Side-chain swaps in a minibinder for dTDP-4-dehydrorhamnose 3,5-epimerase

A phenylalanine ends the chain of this target, the bacterial enzyme dTDP-4-dehydrorhamnose 3,5-epimerase, and in the starting model its ring lies against the binder's first and third helices. The binder has 65 residues, and its first helix supplies most of the interface, crossing a surface made largely of loops.

Target sequence: MKFHKTTLQDVVLIEMTPFGDNRGWFGRSFCMKEFAENNLEVSYPQHNTGYSKTKGTVRGMHFQVDPHYEVKVVRALQGAVHDIIVDMRPHSSTYLKWEGFDLSFENGRQLYVPRGFAHGYQTLVDDTQVSYLCSAMYVPDSNGGYRHDDPAFGLKWPLPVSEMSDKDKAWPDFVQPEKSGVKPSSMPVRF

Starting binder: SDDEPLGMPNDPRIFLSYQLIKQKYLQGKLQIAIKLTRRAMKIAESEENKAFLRELLRELVEDAQ

Structure prediction before any mutation:
Amino acid sequence: MKFHKTTLQDVVLIEMTPFGDNRGWFGRSFCMKEFAENNLEVSYPQHNTGYSKTKGTVRGMHFQVDPHYEVKVVRALQGAVHDIIVDMRPHSSTYLKWEGFDLSFENGRQLYVPRGFAHGYQTLVDDTQVSYLCSAMYVPDSNGGYRHDDPAFGLKWPLPVSEMSDKDKAWPDFVQPEKSGVKPSSMPVRF
Amino acid sequence: SDDEPLGMPNDPRIFLSYQLIKQKYLQGKLQIAIKLTRRAMKIAESEENKAFLRELLRELVEDAQ
């Protein structure tokens, strides 16, 4: 596998290096040794697959908090997605920056999403399947999110939205904390 | 200035916990927000983060009454 830096700190784009012959190809999609050599998380106790019937389906933006603070390794098993991640880590050199990646069956690319990122994608074709290697268990009460169109991030999606869950439509706006050291006075609990 | 007692969390684990607590509060899920605040207090390492979460917890508990 080949491991590439991105514009986002600690994010890794992973390229499969398949061997082909007259039957097709064979490629390594995960290797604990190669991940460890690149200082990546190697423990993924939960694997998930998502199926989206309709092109333009949006899932996200999602994150989990401790003790379910997680790494994800994301790839397309069938079809294609435009995958967007946002660096939510305060004092990161790329705090609130985002980048989009095309992940497809054809290109065999995978995205290593570090802890502290919000993650989502839009399907580029019908009948898309996405695989997740997760370093933590999914827990609903530890799962948060932001809307795909939250004005604080300025995300750019390649297609009109076709399908999206009610939960993903309803995330509240992100409000960036005041950097002048004065918290918003209108919040009753220092938000 | 470095004298503010309740600055915003700089630990990514605490910062994201705070974001989720805020989302649960804004959704009217006050008991979940309290539970998440107590969890974040157990993982906070700096006195600044601990003090921030103590004050947040006090305000959430008052709102629950």

All structures here are predicted, and every binding outcome is computed from them rather than measured. Each variant is compared with the parent sequence, meaning the best design up to that point.

Variant 1. Predicted annotation for Leu16Tyr + Ser17Phe: strongly affinity-reducing. In the parent's first helix, Leu16 nestles among target Phe63, Tyr69, Met88 and Gly116, while Ser17 grazes target Val65. The variant cannot be placed reliably, so its contacts are unknown. Two added rings may crowd this face of the helix, and neither is kept.

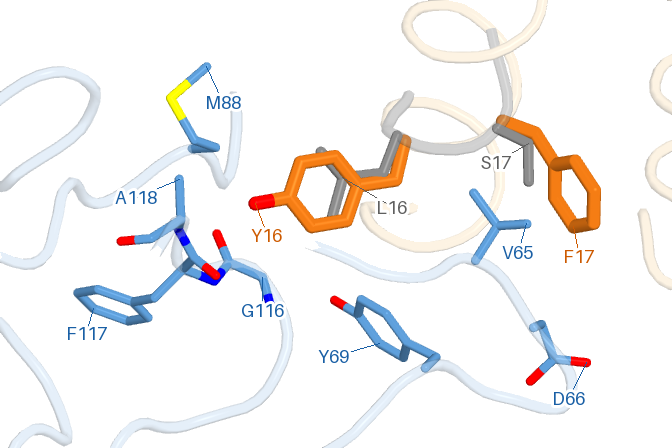
Leu16Tyr + Ser17Phe, with old side chains in gray, new ones in orange, and target residues including Val65, Tyr69 and Met88 in blue. The close-ups each come from a single predicted structure, whose polar contacts are dashed; the description keeps to bonds found in a majority of the models.

Variant 2. As for Arg13Trp + Phe15Arg, the binder is predicted to end up binding far worse. Binder Arg13 originally lies against target Asp66 and Tyr69, and binder Phe15 against target Pro90, Tyr95, Phe174 and Pro177. No trustworthy pose emerges afterwards. A charge would plausibly suit that ring-lined patch poorly, but either swap could be responsible, and the parent stands.

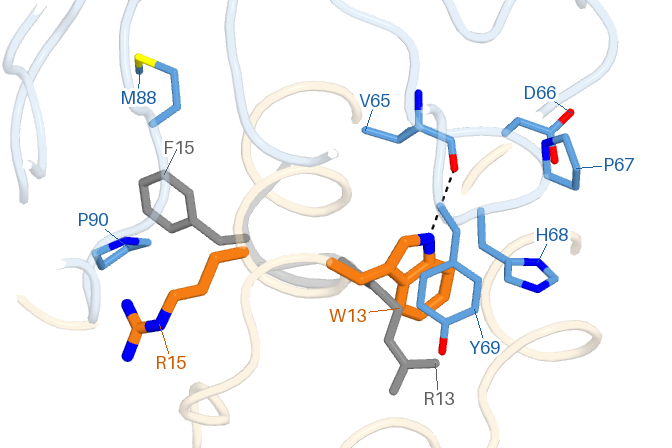
Arg13Trp + Phe15Arg, with target Asp66, Tyr69, Met88 and Pro90.

Variant 3. Predicted consequence of Lys22Arg: strengthened binding. On the first helix, the lysine touches only target Phe191. Arginine keeps that contact, reaches target Val175 and hydrogen-bonds to the backbone of target Asp173. Its longer reach and donor-rich guanidinium group probably explain the gain, and Lys22Arg enters the parent sequence.

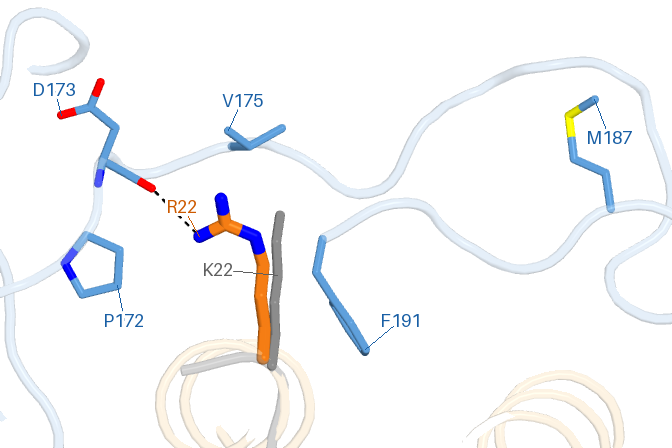
Lys22Arg, with target Asp173, Val175 and Phe191.

Variant 4. The Pro5Glu + Gln19Phe form is predicted to grip the target much less tightly. Binder loop position 5 makes no lasting contact before or after. Binder Phe19 rests against target Tyr146 and Phe174 but cannot reproduce the glutamine's hydrogen bond to that tyrosine, and binder Phe15 loses target Phe174. Position 19 is the likelier cause, though it is not tested alone, and both swaps are dropped.

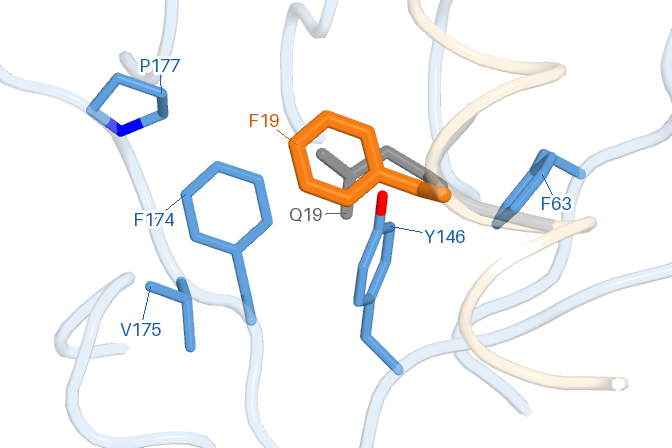
Gln19Phe, with target Tyr146, Phe174 and Val175.

Variant 5. Predicted annotation for Gln23Pro + Ile43Lys: affinity-reducing. Proline still touches target Pro172 but forfeits the glutamine's hydrogen bond to the backbone of target Gly145, and it may strain the first helix. On the second helix, position 43 meets target Asp66 with either side chain. Binder Arg13 gains a salt bridge to that aspartate, apparently too little compensation, and the parent stays.

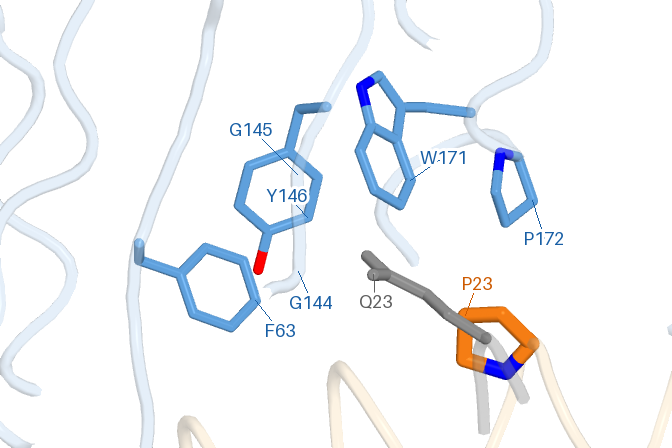
Gln23Pro, with target Gly145, Tyr146 and Pro172.

Variant 6. As for Leu6Gly, the binder is expected to bind about as well as before. The loop leucine only brushes target Gly181 and Val182, whereas glycine forms a main-chain hydrogen bond with the backbone of that valine. The side chain seems dispensable, but the swap is not adopted here.

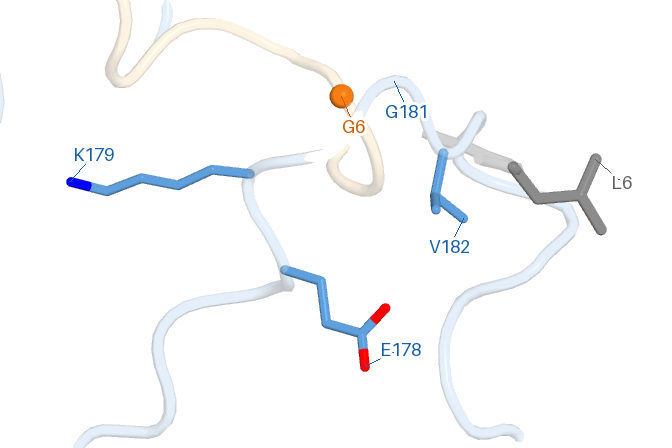
Leu6Gly, with the old binder laid onto the new pose, near target Gly181 and Val182.

Variant 7. Computed consequence of Leu6Gly + Tyr18Val: strengthened binding. Binder Gly6 only skims the target. On the first helix, Val18 keeps the tyrosine's contact with target Phe191 but gives up target Pro177, and binder Ile21 returns to that terminal ring. Since Leu6Gly alone is neutral, the smaller residue at 18 probably matters, perhaps by letting the target's tail settle, though it may need the glycine. Both swaps are carried forward.

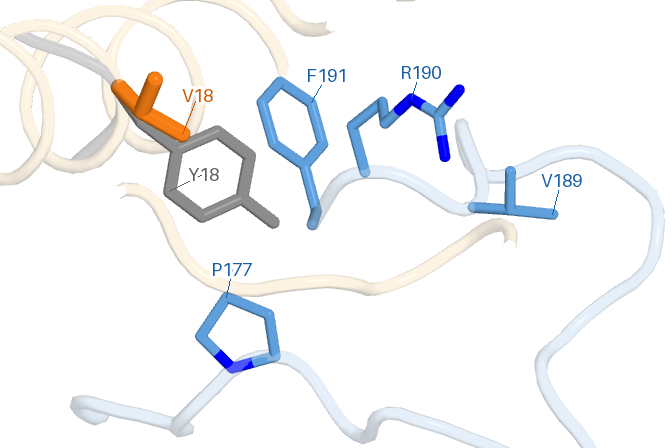
Tyr18Val, with target Pro177, Arg190 and Phe191.

Variant 8. The Pro12Asp form is modelled as gripping the target more tightly. Proline leans on target Arg89 and His91. Aspartate also meets target Pro90 and hydrogen-bonds to both the backbone and side chain of target His91, as a proline ring cannot. The pose shifts too, bringing binder Pro5 to target Leu40 and Arg115, so the benefit may extend beyond the local bonds. The parent sequence takes up Pro12Asp.

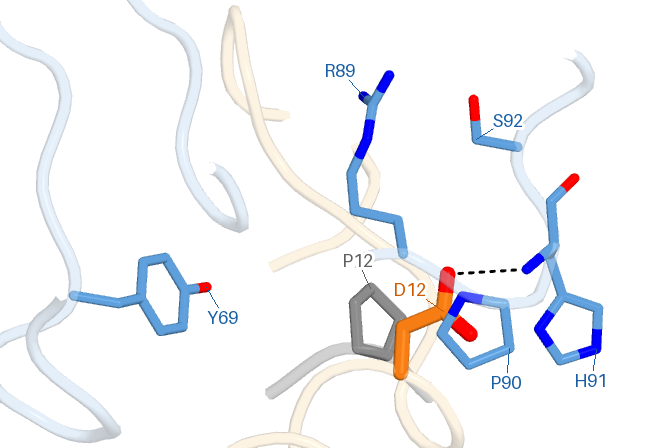
Pro12Asp, with target Arg89, Pro90 and His91.

Variant 9. Predicted annotation for Arg39Ser: affinity-neutral. In the current parent, this second-helix arginine makes only glancing contact with target Pro67 and His68, and serine makes none that persists. There seems little to lose, and the parent keeps Arg39.

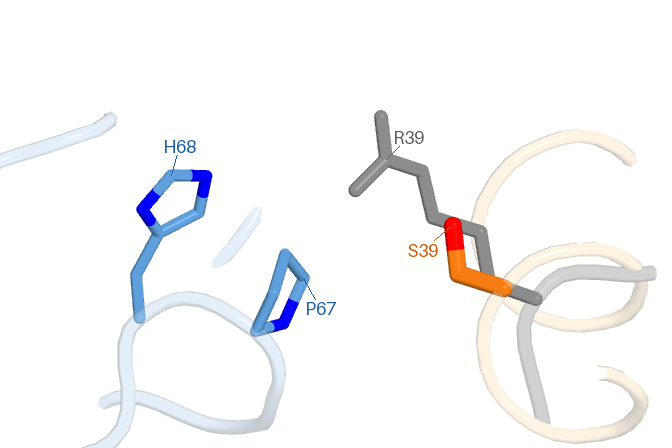
Arg39Ser, with target Pro67 and His68.

Variant 10. As for Tyr25Trp, predicted binding ends up about where it was. The first-helix tyrosine lies along target Val189 and Arg190, while tryptophan finds target Pro184 instead. One contact with the tail apparently substitutes for another, and the binder retains Tyr25.

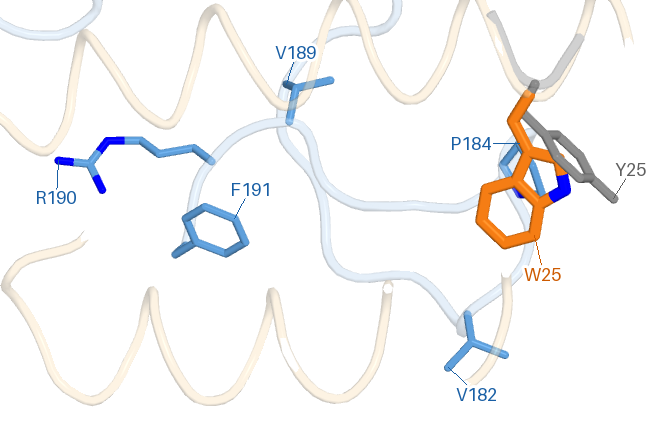
Tyr25Trp, with target Pro184, Val189 and Arg190.

Variant 11. Expected consequence of Ala51His: preserved binding. Neither side chain at this third-helix position consistently reaches the target, which probably explains the indifference despite small rearrangements elsewhere. The parent is unchanged.

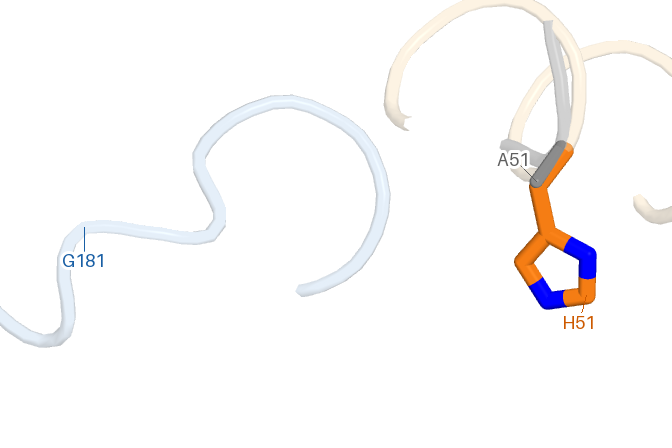
Ala51His, with target Gly181.

Variant 12. The Gln23Tyr form is predicted to grip the target less tightly. Tyrosine lies against target Trp171 and Pro172, but the glutamine's hydrogen bond to the backbone of target Gly145 disappears. Proline loses the same bond in variant 5, suggesting that it is worth more than added ring contact. The binder keeps Gln23.

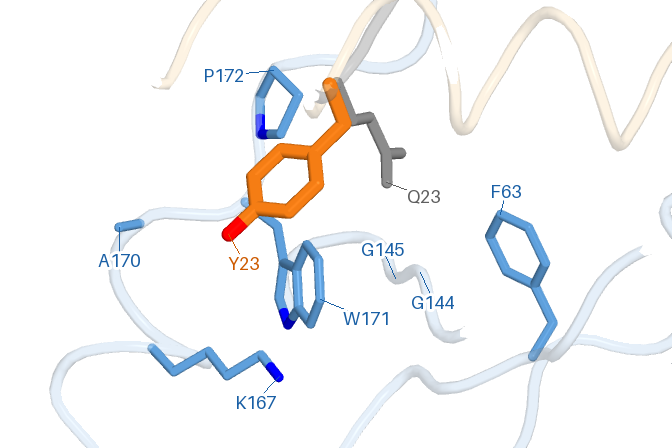
Gln23Tyr, with target Gly145, Trp171 and Pro172.

Variant 13. Computed annotation for Glu48Tyr: affinity-neutral. On the third helix, glutamate touches target Ser180, whereas tyrosine meets target Lys183 and Pro184. This looks like an even trade along one loop, and the swap is left behind.

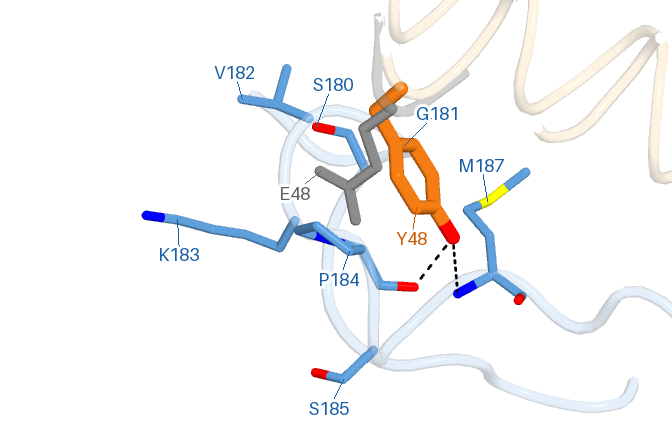
Glu48Tyr, with target Ser180, Lys183 and Pro184.

Variant 14. As for Leu16Tyr + Leu26Tyr, the binder is predicted to bind far worse. Binder Tyr16 keeps the leucine's contacts with target Met88 and Gly116, adds target Phe63 and Val65, and hydrogen-bonds to the backbone of target Phe117. Binder position 26 leaves target Pro172 for Phe191. Meanwhile, binder Phe15 loses target Phe174, and binder Arg22 loses its bond to target Asp173. The larger rings may displace more useful interactions, though neither is tested alone. Both are discarded.

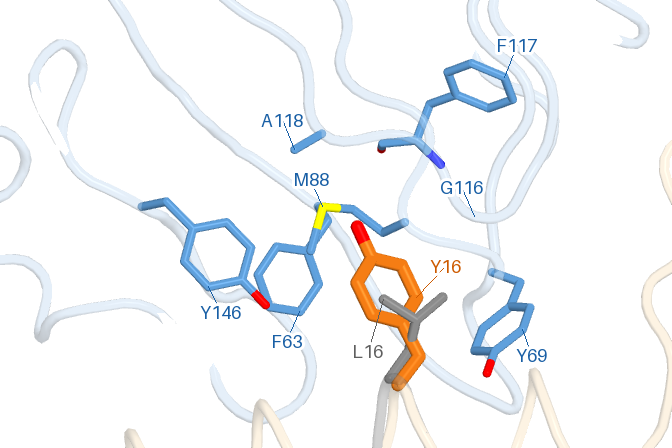
Leu16Tyr, with target Phe63, Met88, Gly116 and Phe117.

Variant 15. Predicted consequence of Glu4Asp + Lys24Asp: preserved binding. Binder loop residue Glu4 forms a salt bridge with target Arg115 but sits near the like charge of target Glu41, and first-helix Lys24 touches target Asp141. Neither aspartate maintains a contact. These charged pairings may count for little, or gains elsewhere may offset them. The parent stands.

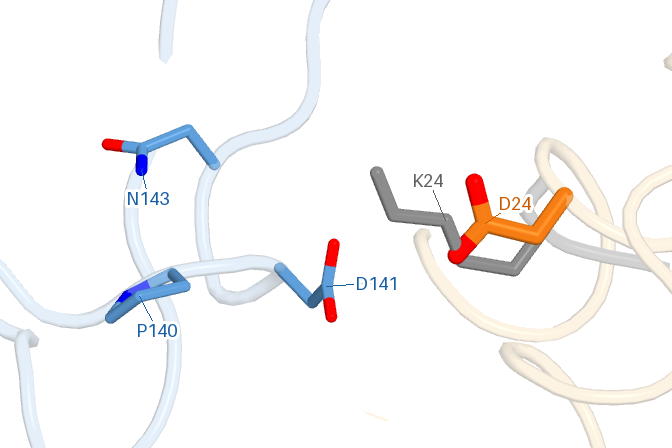
Lys24Asp, with target Pro140, Asp141 and Asn143.

Variant 16. The Gly7Tyr form is expected to grip the target about as tightly as the parent. The loop glycine scarcely reaches target Arg115, and tyrosine finds no stable partner. The ring seems to add nothing and is not retained.

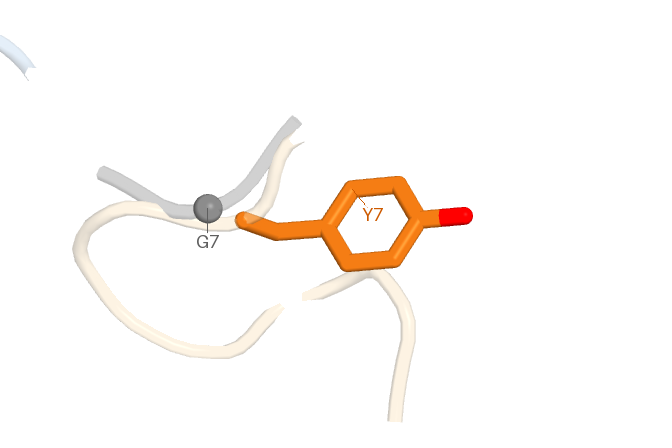
Gly7Tyr, with no target residue close enough to draw.

Variant 17. Predicted annotation for Glu48Trp: affinity-neutral. Tryptophan exchanges the glutamate's contact with target Ser180 for a faint one with target Glu178. Together with Glu48Tyr, this suggests a tolerant position at the edge of the interface, and the parent keeps its glutamate.

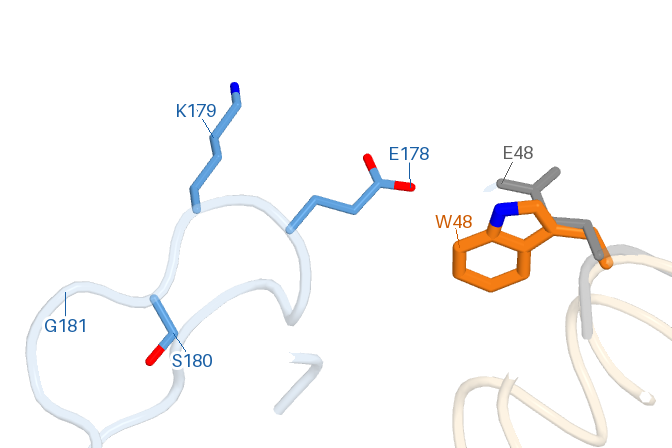
Glu48Trp, with target Glu178, Lys179 and Ser180.

The best design overall carries Leu6Gly + Pro12Asp + Tyr18Val + Lys22Arg. It is predicted to bind far better than the start, with a confidently modelled interface.

Final binder: SDDEPGGMPNDDRIFLSVQLIRQKYLQGKLQIAIKLTRRAMKIAESEENKAFLRELLRELVEDAQ

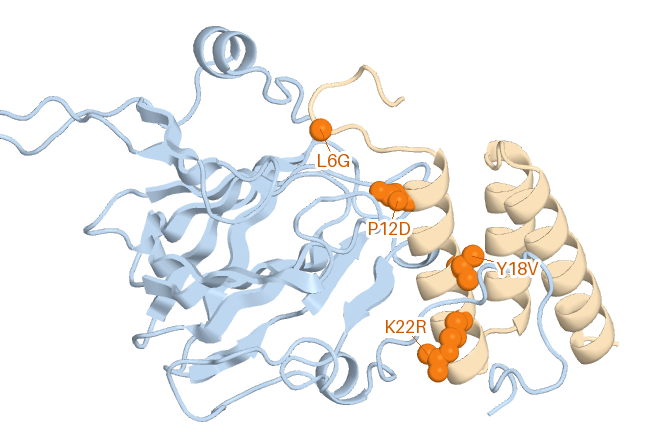
The final complex, with the target pale blue, the binder pale orange, and side chains that differ from the start as orange spheres.

Against this target, the predictions favor a first helix with a hydrophobic center and well-placed polar groups. Binder Phe15 fits among target Pro90, Tyr95, Phe174 and Pro177, with binder Leu16 against target Met88 and Gly116. Around them, the preferred hydrogen-bonding residues are aspartate at 12 for target His91, glutamine at 19 for target Tyr146, arginine at 22 for the backbone of target Asp173, and glutamine at 23 for the backbone of target Gly145. A compact valine is favored at binder position 18, at least alongside glycine at 6.

The predictions disfavor trading either glutamine for a ring, enlarging binder Leu16 to tyrosine, or putting a charge in place of binder Phe15, although among these only Gln23Tyr is tested alone. Larger aromatic side chains at binder positions 7, 25, 48 and 51 are tolerated but bring no predicted gain in binding.